# Substitutions in a minibinder against a Pseudomonas DUF3077 protein

The binder covers a mostly helical surface of a DUF3077 domain-containing protein from Pseudomonas, where leucines and alanines lie among polar and charged side chains. It is a 91-residue minibinder that meets this surface mainly through its first two helices.

Target sequence: MKKTYSDQPEKLKPTAEKTFCNCESSHPPLFAIRPGIDAADALVHACLLARGLNQIATDYAQHHAPERSRDIVWSMQHSAESLSAILEGLLDGQEA

Starting binder sequence: IELQKRLLRIPIGFMKGVIKILKEPRKVQEVASREKLRLAALTAVSGIEGAILIIRYLLQPEAMPEEELFRRLRRIRRRIRELERRARKVN

Computed backbone of the complex, before any changes:
Amino acid sequence: MKKTYSDQPEKLKPTAEKTFCNCESSHPPLFAIRPGIDAADALVHACLLARGLNQIATDYAQHHAPERSRDIVWSMQHSAESLSAILEGLLDGQEA
Amino acid sequence: IELQKRLLRIPIGFMKGVIKILKEPRKVQEVASREKLRLAALTAVSGIEGAILIIRYLLQPEAMPEEELFRRLRRIRRRIRELERRARKVN
């Protein structure tokens, strides 16, 4: 008789807190990933950020951005750091 | 769970590379040719695509066999290496 168990892969645990956008200043970071966010929800949000970044970076490469917009570049940096923080928060949540 | 933890590290790595490109000091960018800047942007695009690939797999692993996932990942990594090689040959 076959042992009954779930065939579903083990569910990722929720996020741990992860600060990001750390300036070299004396103030605390403005941004952090909240702890306890469901893994699927966090991954969906990470995917949305990555798709947006992909579109912006592709447009930038196609237009040969002869003058780099400082504001656009800073927004891309913030999005990339937010995305990285979501993933690191998830990884840290697996090891807590 | 161990495969999922290993898979999470991959897009983190891609995004570290993307962030490094985005944070390239302005004075280095000012002397770089348009082609070098274009190749850097394409490298960042490829890294973002690598992150998307893994994130989508983590959300829906049944949509793609694991072997195909790693085949596509190897292709993306190879493209990144080629773009970086080309960028080093340009001013």

All structures and binding outcomes here are computer predictions, not measurements. Each trial modifies the current lead, initially the starting binder, and is compared with it.

Trial 1. L22M replaces a leucine in binder helix 1 that rests against target M76 and Q77 and forms a backbone hydrogen bond to Q77. Predicted binding is equivalent to that of the current lead, which stays in place. Methionine keeps both packing contacts without the hydrogen bond, suggesting that a flexible nonpolar side chain of similar size can do the same job.

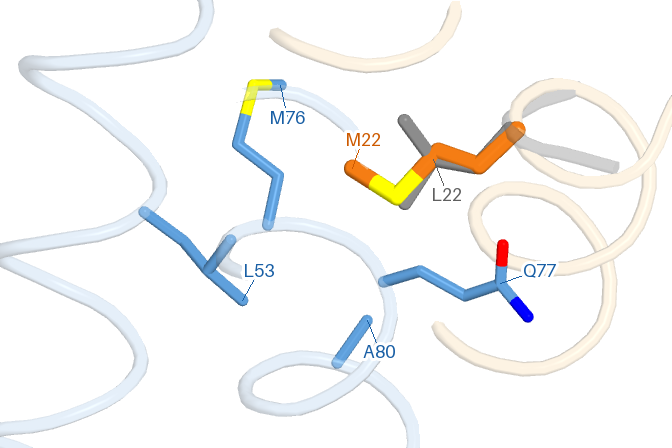
L22M beside target L53, M76, Q77 and A80, with the old side chain in gray, the new one in orange and target residues in blue. In every panel, a dashed line is a polar contact in that particular model; the text goes by what most predictions agree on, which may be fewer bonds.

Trial 2. L58K puts lysine in place of a helix 2 leucine that lies against target L43. According to the prediction, this variant binds far worse than the current lead, and it is dropped. Lysine only grazes target L12 and L43. The likely cost is twofold: a leucine-to-leucine contact is weakened, and a charged group that needs water is brought near a nonpolar surface.

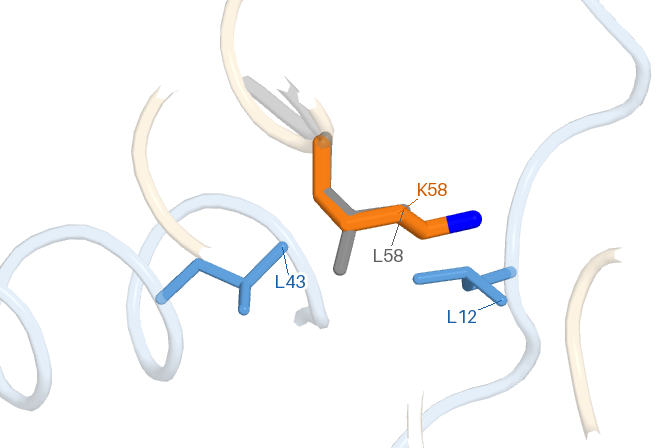
L58K with target L12 and L43.

Trial 3. L42A shortens a helix 2 leucine that contacts target A61. Modelled binding after the substitution is reduced, so leucine stays. Alanine has no lasting contact with the target, probably because its single methyl group cannot span the gap to an equally small partner.

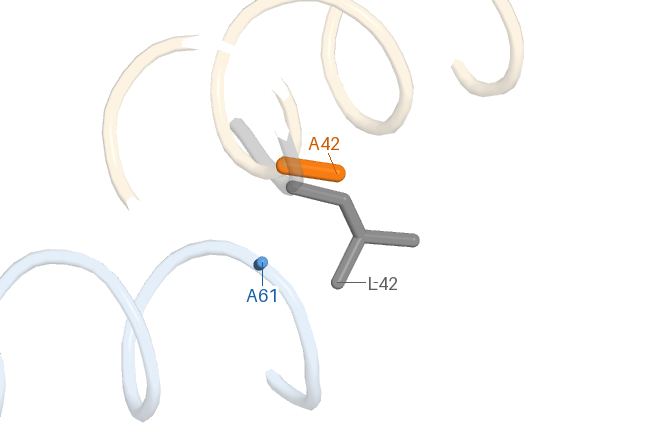
L42A with target A61.

Trial 4. I1G removes the side chain of the binder's first residue, which sits in a loop and touches target L12. The model estimates that I1G boosts binding, and the variant becomes the current lead. Glycine makes no persistent contact itself, but binder Q4 now packs against target E10, and binder K5 against target E95. A smaller, more flexible terminus may let the start of helix 1 settle against the target.

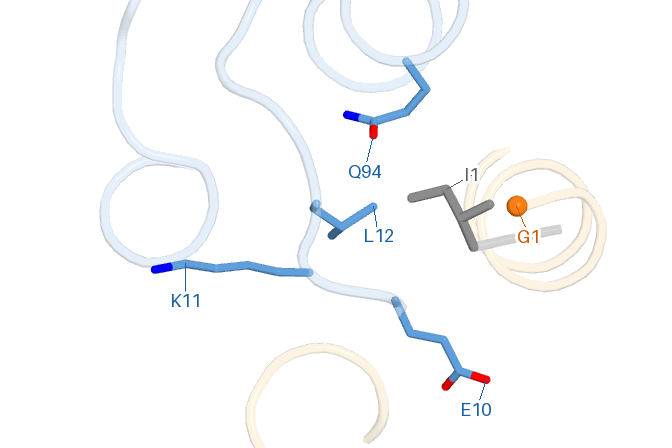
I1G with target E10, K11, L12 and Q94.

Trial 5. R56E reverses the charge of a helix 2 arginine that lies close to target R51. The change is predicted to help binding and joins I1G in the current lead. Glutamate forms a salt bridge with R51, while binder R26 loses its contact with target R70. Turning repulsion between two positive charges into attraction is the most plausible source of the gain.

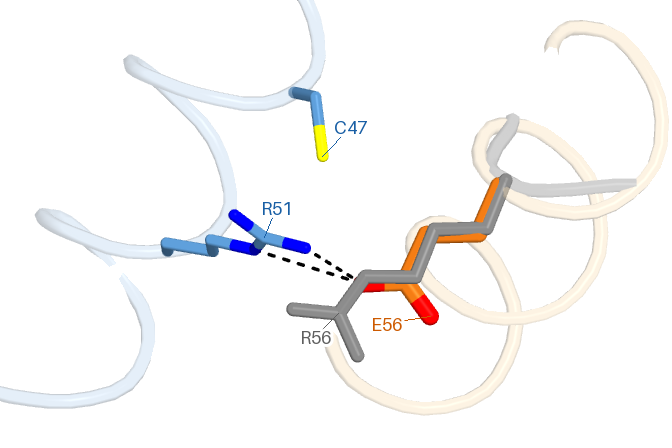
R56E with target C47 and R51.

Trial 6. P11A+R77E alters a helix 1 proline that rests on target L87 and a helix 3 arginine with no regular target contact. Against the current lead, computed binding is about equal, and neither substitution is kept. Binder A11 only brushes L87, and E77 remains unengaged. Binder K16 gains a salt bridge with target E88 as binder K5 loses touch with target E95, so small gains and losses may cancel.

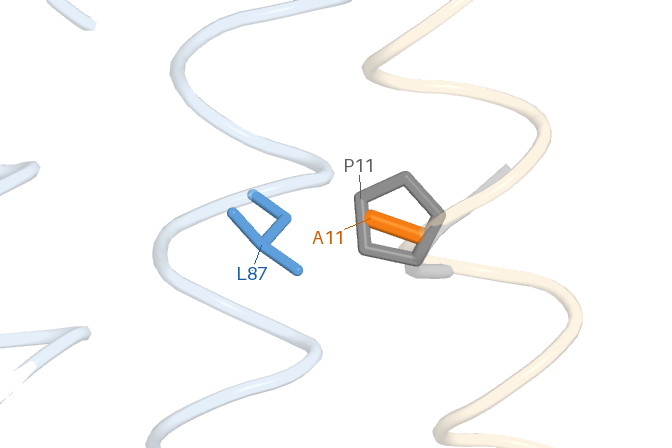
P11A with target L87.

Trial 7. L42V places a shorter, branched side chain at the helix 2 position where leucine meets target A61. The variant is predicted to bind much like the current lead and is not adopted. Valine makes only marginal contact with A61. Given the result with alanine, even this little extra nonpolar reach appears to suffice.

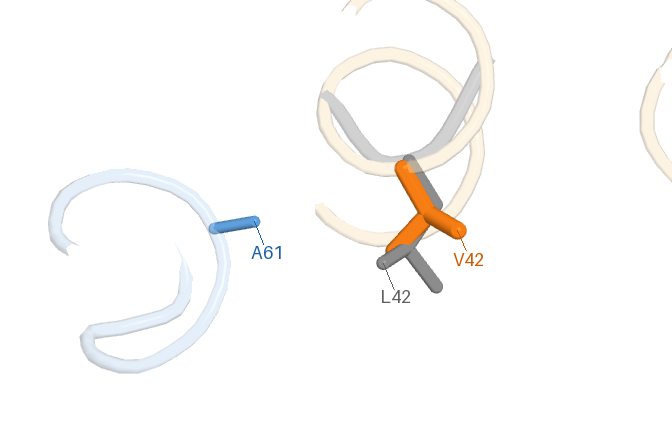
L42V with target A61.

Trial 8. K5E reverses the charge of a helix 1 lysine lying along target L91, Q94 and E95. Expected binding after K5E is essentially unchanged, and lysine is retained. Glutamate still touches L91 and Q94 but no longer E95. This suggests that the position contributes more through the carbon stem of its side chain than through its charge.

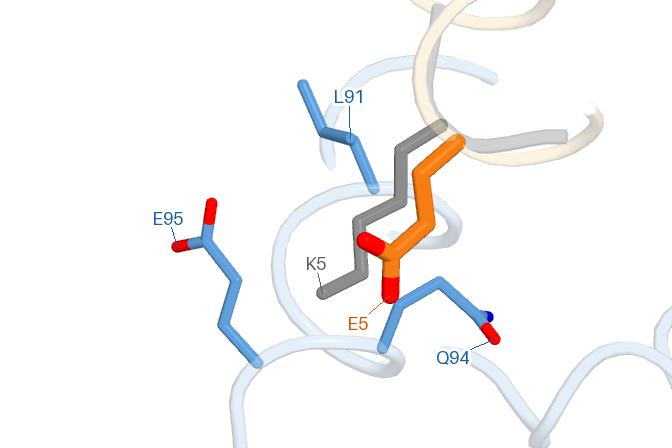
K5E with target L91, Q94 and E95.

Trial 9. L42F exchanges the helix 2 leucine over target A61 for an aromatic residue. The model estimates no real change in binding, so the current lead stands. Phenylalanine maintains the A61 contact, while binder K5 loses its contact with target E95. Valine, leucine and phenylalanine all seem large enough here, with no reward for added bulk.

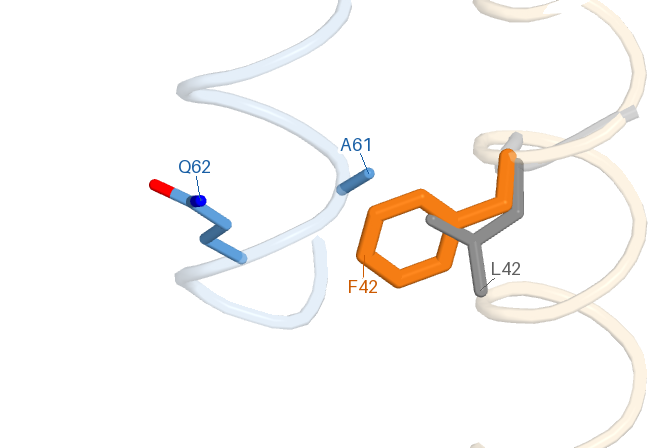
L42F with target A61 and Q62.

Trial 10. R38A truncates a helix 2 arginine that leans on H64, in a target loop. The change is neutral for predicted binding and is not carried forward. Alanine gives up the contact, which implies that it contributes little, perhaps because holding a long, flexible arginine in place offsets its benefit.

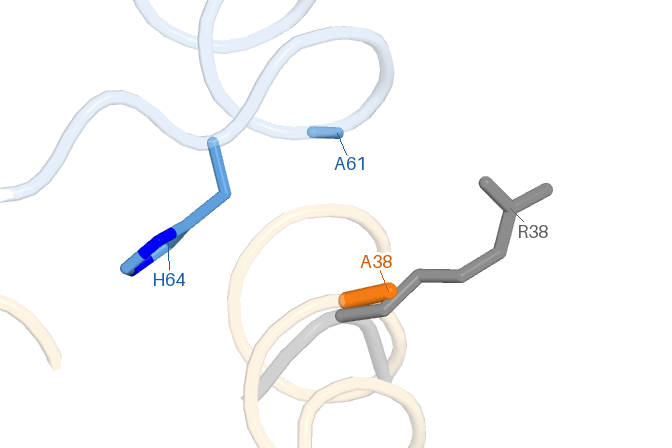
R38A with target A61 and H64.

Trial 11. L59F enlarges a helix 2 leucine nestled against target A40, L43 and V44. Relative to the current lead, modelled binding is weaker, and the variant is set aside. Phenylalanine touches the same three residues, but binder I55, one helical turn away, loses its contact with target L43. The rigid ring may crowd this patch and disturb its neighbor's fit.

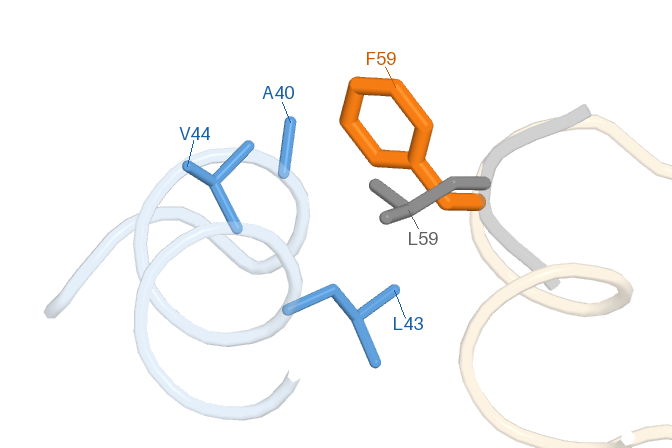
L59F with target A40, L43 and V44.

Trial 12. L58A trims a helix 2 leucine that contacts target L43. The prediction has this variant binding worse than the current lead, so leucine remains. Alanine scarcely reaches L43, and binder L42 also loses its contact with target A61. Since both alanine and lysine fare poorly, position 58 probably needs nonpolar bulk, and the absence of charge is not enough.

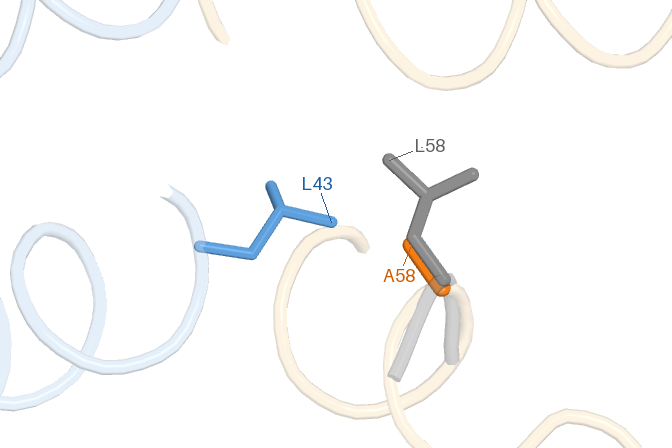
L58A with target L43.

Trial 13. K5Q+V45I changes the helix 1 lysine next to target L91, Q94 and E95, together with a helix 2 valine that sits on target A57. Computed binding after the pair is reduced, and both are discarded. Binder Q5 retains only Q94, whereas I45 touches target A57 and T58. Elsewhere, binder E56 gains a contact with target C47, and binder L42 loses target A61. The tolerance of K5E hints that the larger isoleucine displaces helix 2, but glutamine also loses the L91 contact that glutamate keeps, so either substitution could be responsible.

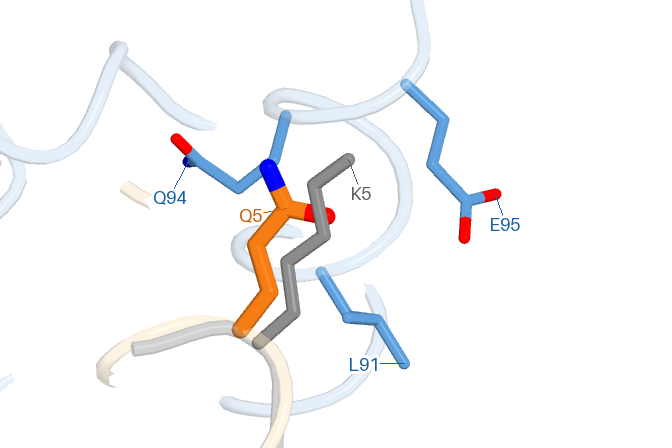
K5Q with target L91, Q94 and E95.

Trial 14. P11Q+L22A replaces two helix 1 residues, the proline on target L87 and the leucine on target M76 and Q77. The model estimates that the pair greatly diminishes binding, and it is rejected. Binder Q11 still meets L87, but binder I55 no longer does. Binder A22 touches Q77 alone, without the backbone hydrogen bond. Uncovering M76 and disturbing the packing around L87 are both plausible causes, and this trial cannot separate them.

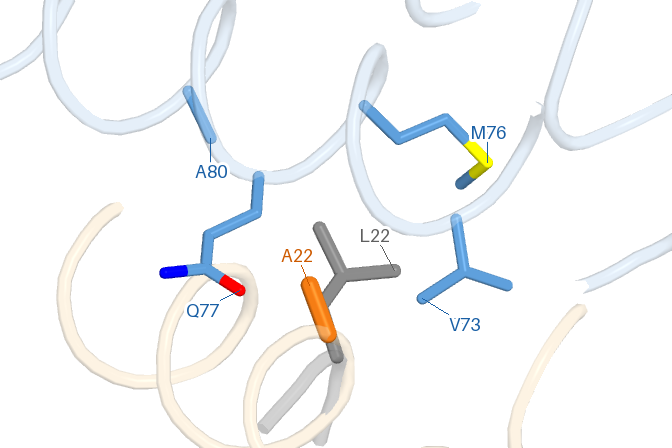
L22A with target V73, M76, Q77 and A80.

Trial 15. Q4E+P25I alters both ends of helix 1. The glutamine hydrogen-bonds to the backbone of target E10 and touches target L12, while the proline has no consistent target contact. The combination is expected to help binding, and both substitutions enter the current lead. Binder E4 keeps only the L12 contact, and I25 packs against target Y60 and V73. Binder R26 gains contacts with target V73 and W74, and binder K16 forms a salt bridge with target E88. In exchange, the binder loses the L22 hydrogen bond to target Q77, the K23 salt bridge to target E81 and the I52 contact with target N54. New nonpolar packing and a more regular helix without proline could explain the gain, although neither substitution is tested alone.

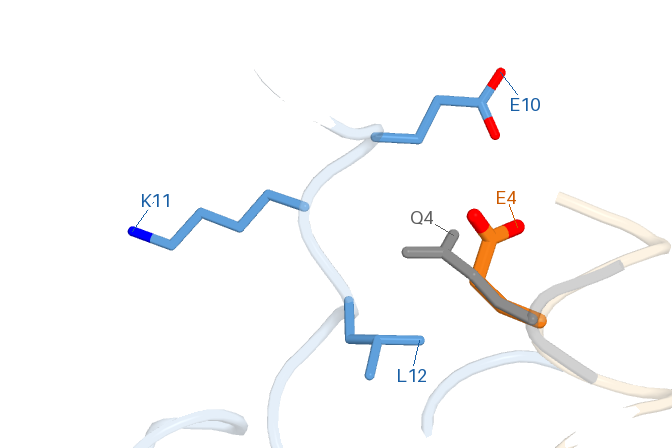
Q4E with target E10, K11 and L12.

Trial 16. Q29E+R34P changes a binder loop glutamine that lies against target R70 and a helix 2 arginine that touches target H64. Predicted binding is on a par with the current lead, which is retained. Binder E29 hydrogen-bonds to target Y60 and S69, P34 has no stable partner, and binder P61 picks up target Q8. The new hydrogen bonds may do little more than replace bonds to water, or the lost H64 contact may offset them.

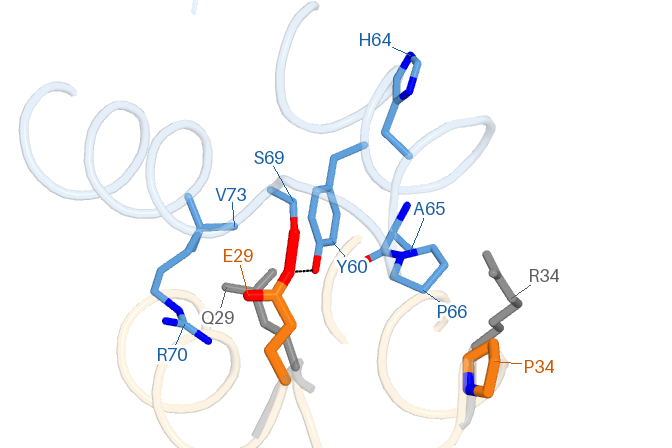
Q29E+R34P with target residues including Y60, H64, S69 and R70.

Trial 17. E30N neutralizes a binder loop glutamate that forms a salt bridge with target R70. According to the prediction, the variant binds about as well as the current lead, and glutamate stays. Asparagine holds no contact with the target. The bridge therefore seems dispensable, as is common for charge pairs exposed to water.

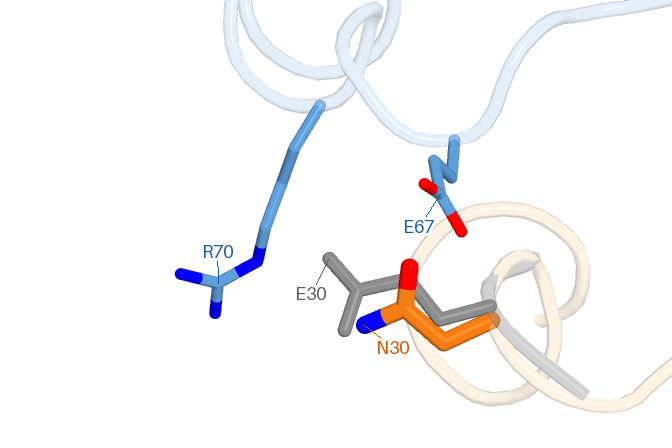
E30N with target E67 and R70.

Trial 18. L22F+E49D enlarges the helix 1 leucine on target M76 and Q77 and shortens a helix 2 glutamate that just reaches target N54. Modelled binding after the pair is about the same, and neither is adopted. Binder F22 spreads across target L53, V73, M76, Q77 and A80, and binder D49 hydrogen-bonds to N54. The contacts do not explain why this fuller interface brings no gain.

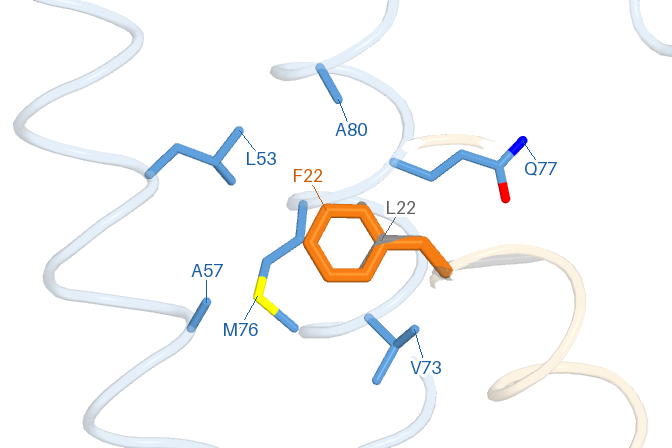
L22F with target L53, A57, V73, M76, Q77 and A80.

The best design overall is the lead from trial 15, which carries I1G+Q4E+P25I+R56E. It is predicted to bind far better than the starting binder, and its interface is modelled with confidence.

Final binder sequence: GELEKRLLRIPIGFMKGVIKILKEIRKVQEVASREKLRLAALTAVSGIEGAILIIEYLLQPEAMPEEELFRRLRRIRRRIRELERRARKVN

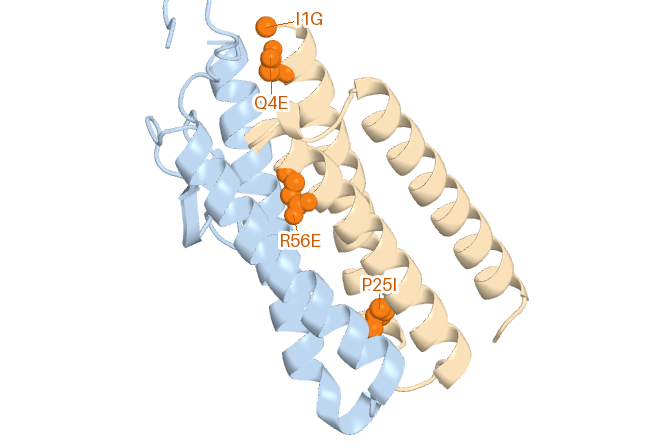
The final complex, with the target in pale blue, the binder in pale orange and side chains that differ from the start as orange spheres.

The predictions favor a binder that lays two largely nonpolar helical faces on this target. On helix 1, binder L8, P11, I12, M15 and I19 cover the target from A80 to L91. On helix 2, binder A41, V45, I48, I52 and I55 line the stretch from target L43 to A61. Most of these positions are untested, so their roles rest on the modelled contacts.

The clearest preferences are leucine at binder positions 58 and 59, against target L43 and V44, glutamate at 56, opposite target R51, and glycine at position 1. Position 42 favors a nonpolar side chain larger than alanine. Position 22 accepts leucine, methionine or, alongside E49D, phenylalanine. Isoleucine at 25, over target Y60 and V73, is favored in combination with glutamate at 4, while the charges at binder positions 5, 30 and 38 appear to matter little.

The predictions argue against a positive charge facing target R51, lysine at binder position 58, alanine at 42 or 58, and phenylalanine at 59. They also disfavor the pairs K5Q+V45I and P11Q+L22A. Overall, they favor side chains sized to fit each nonpolar patch and a complementary charge at target R51, with no assured benefit from simply adding contacts.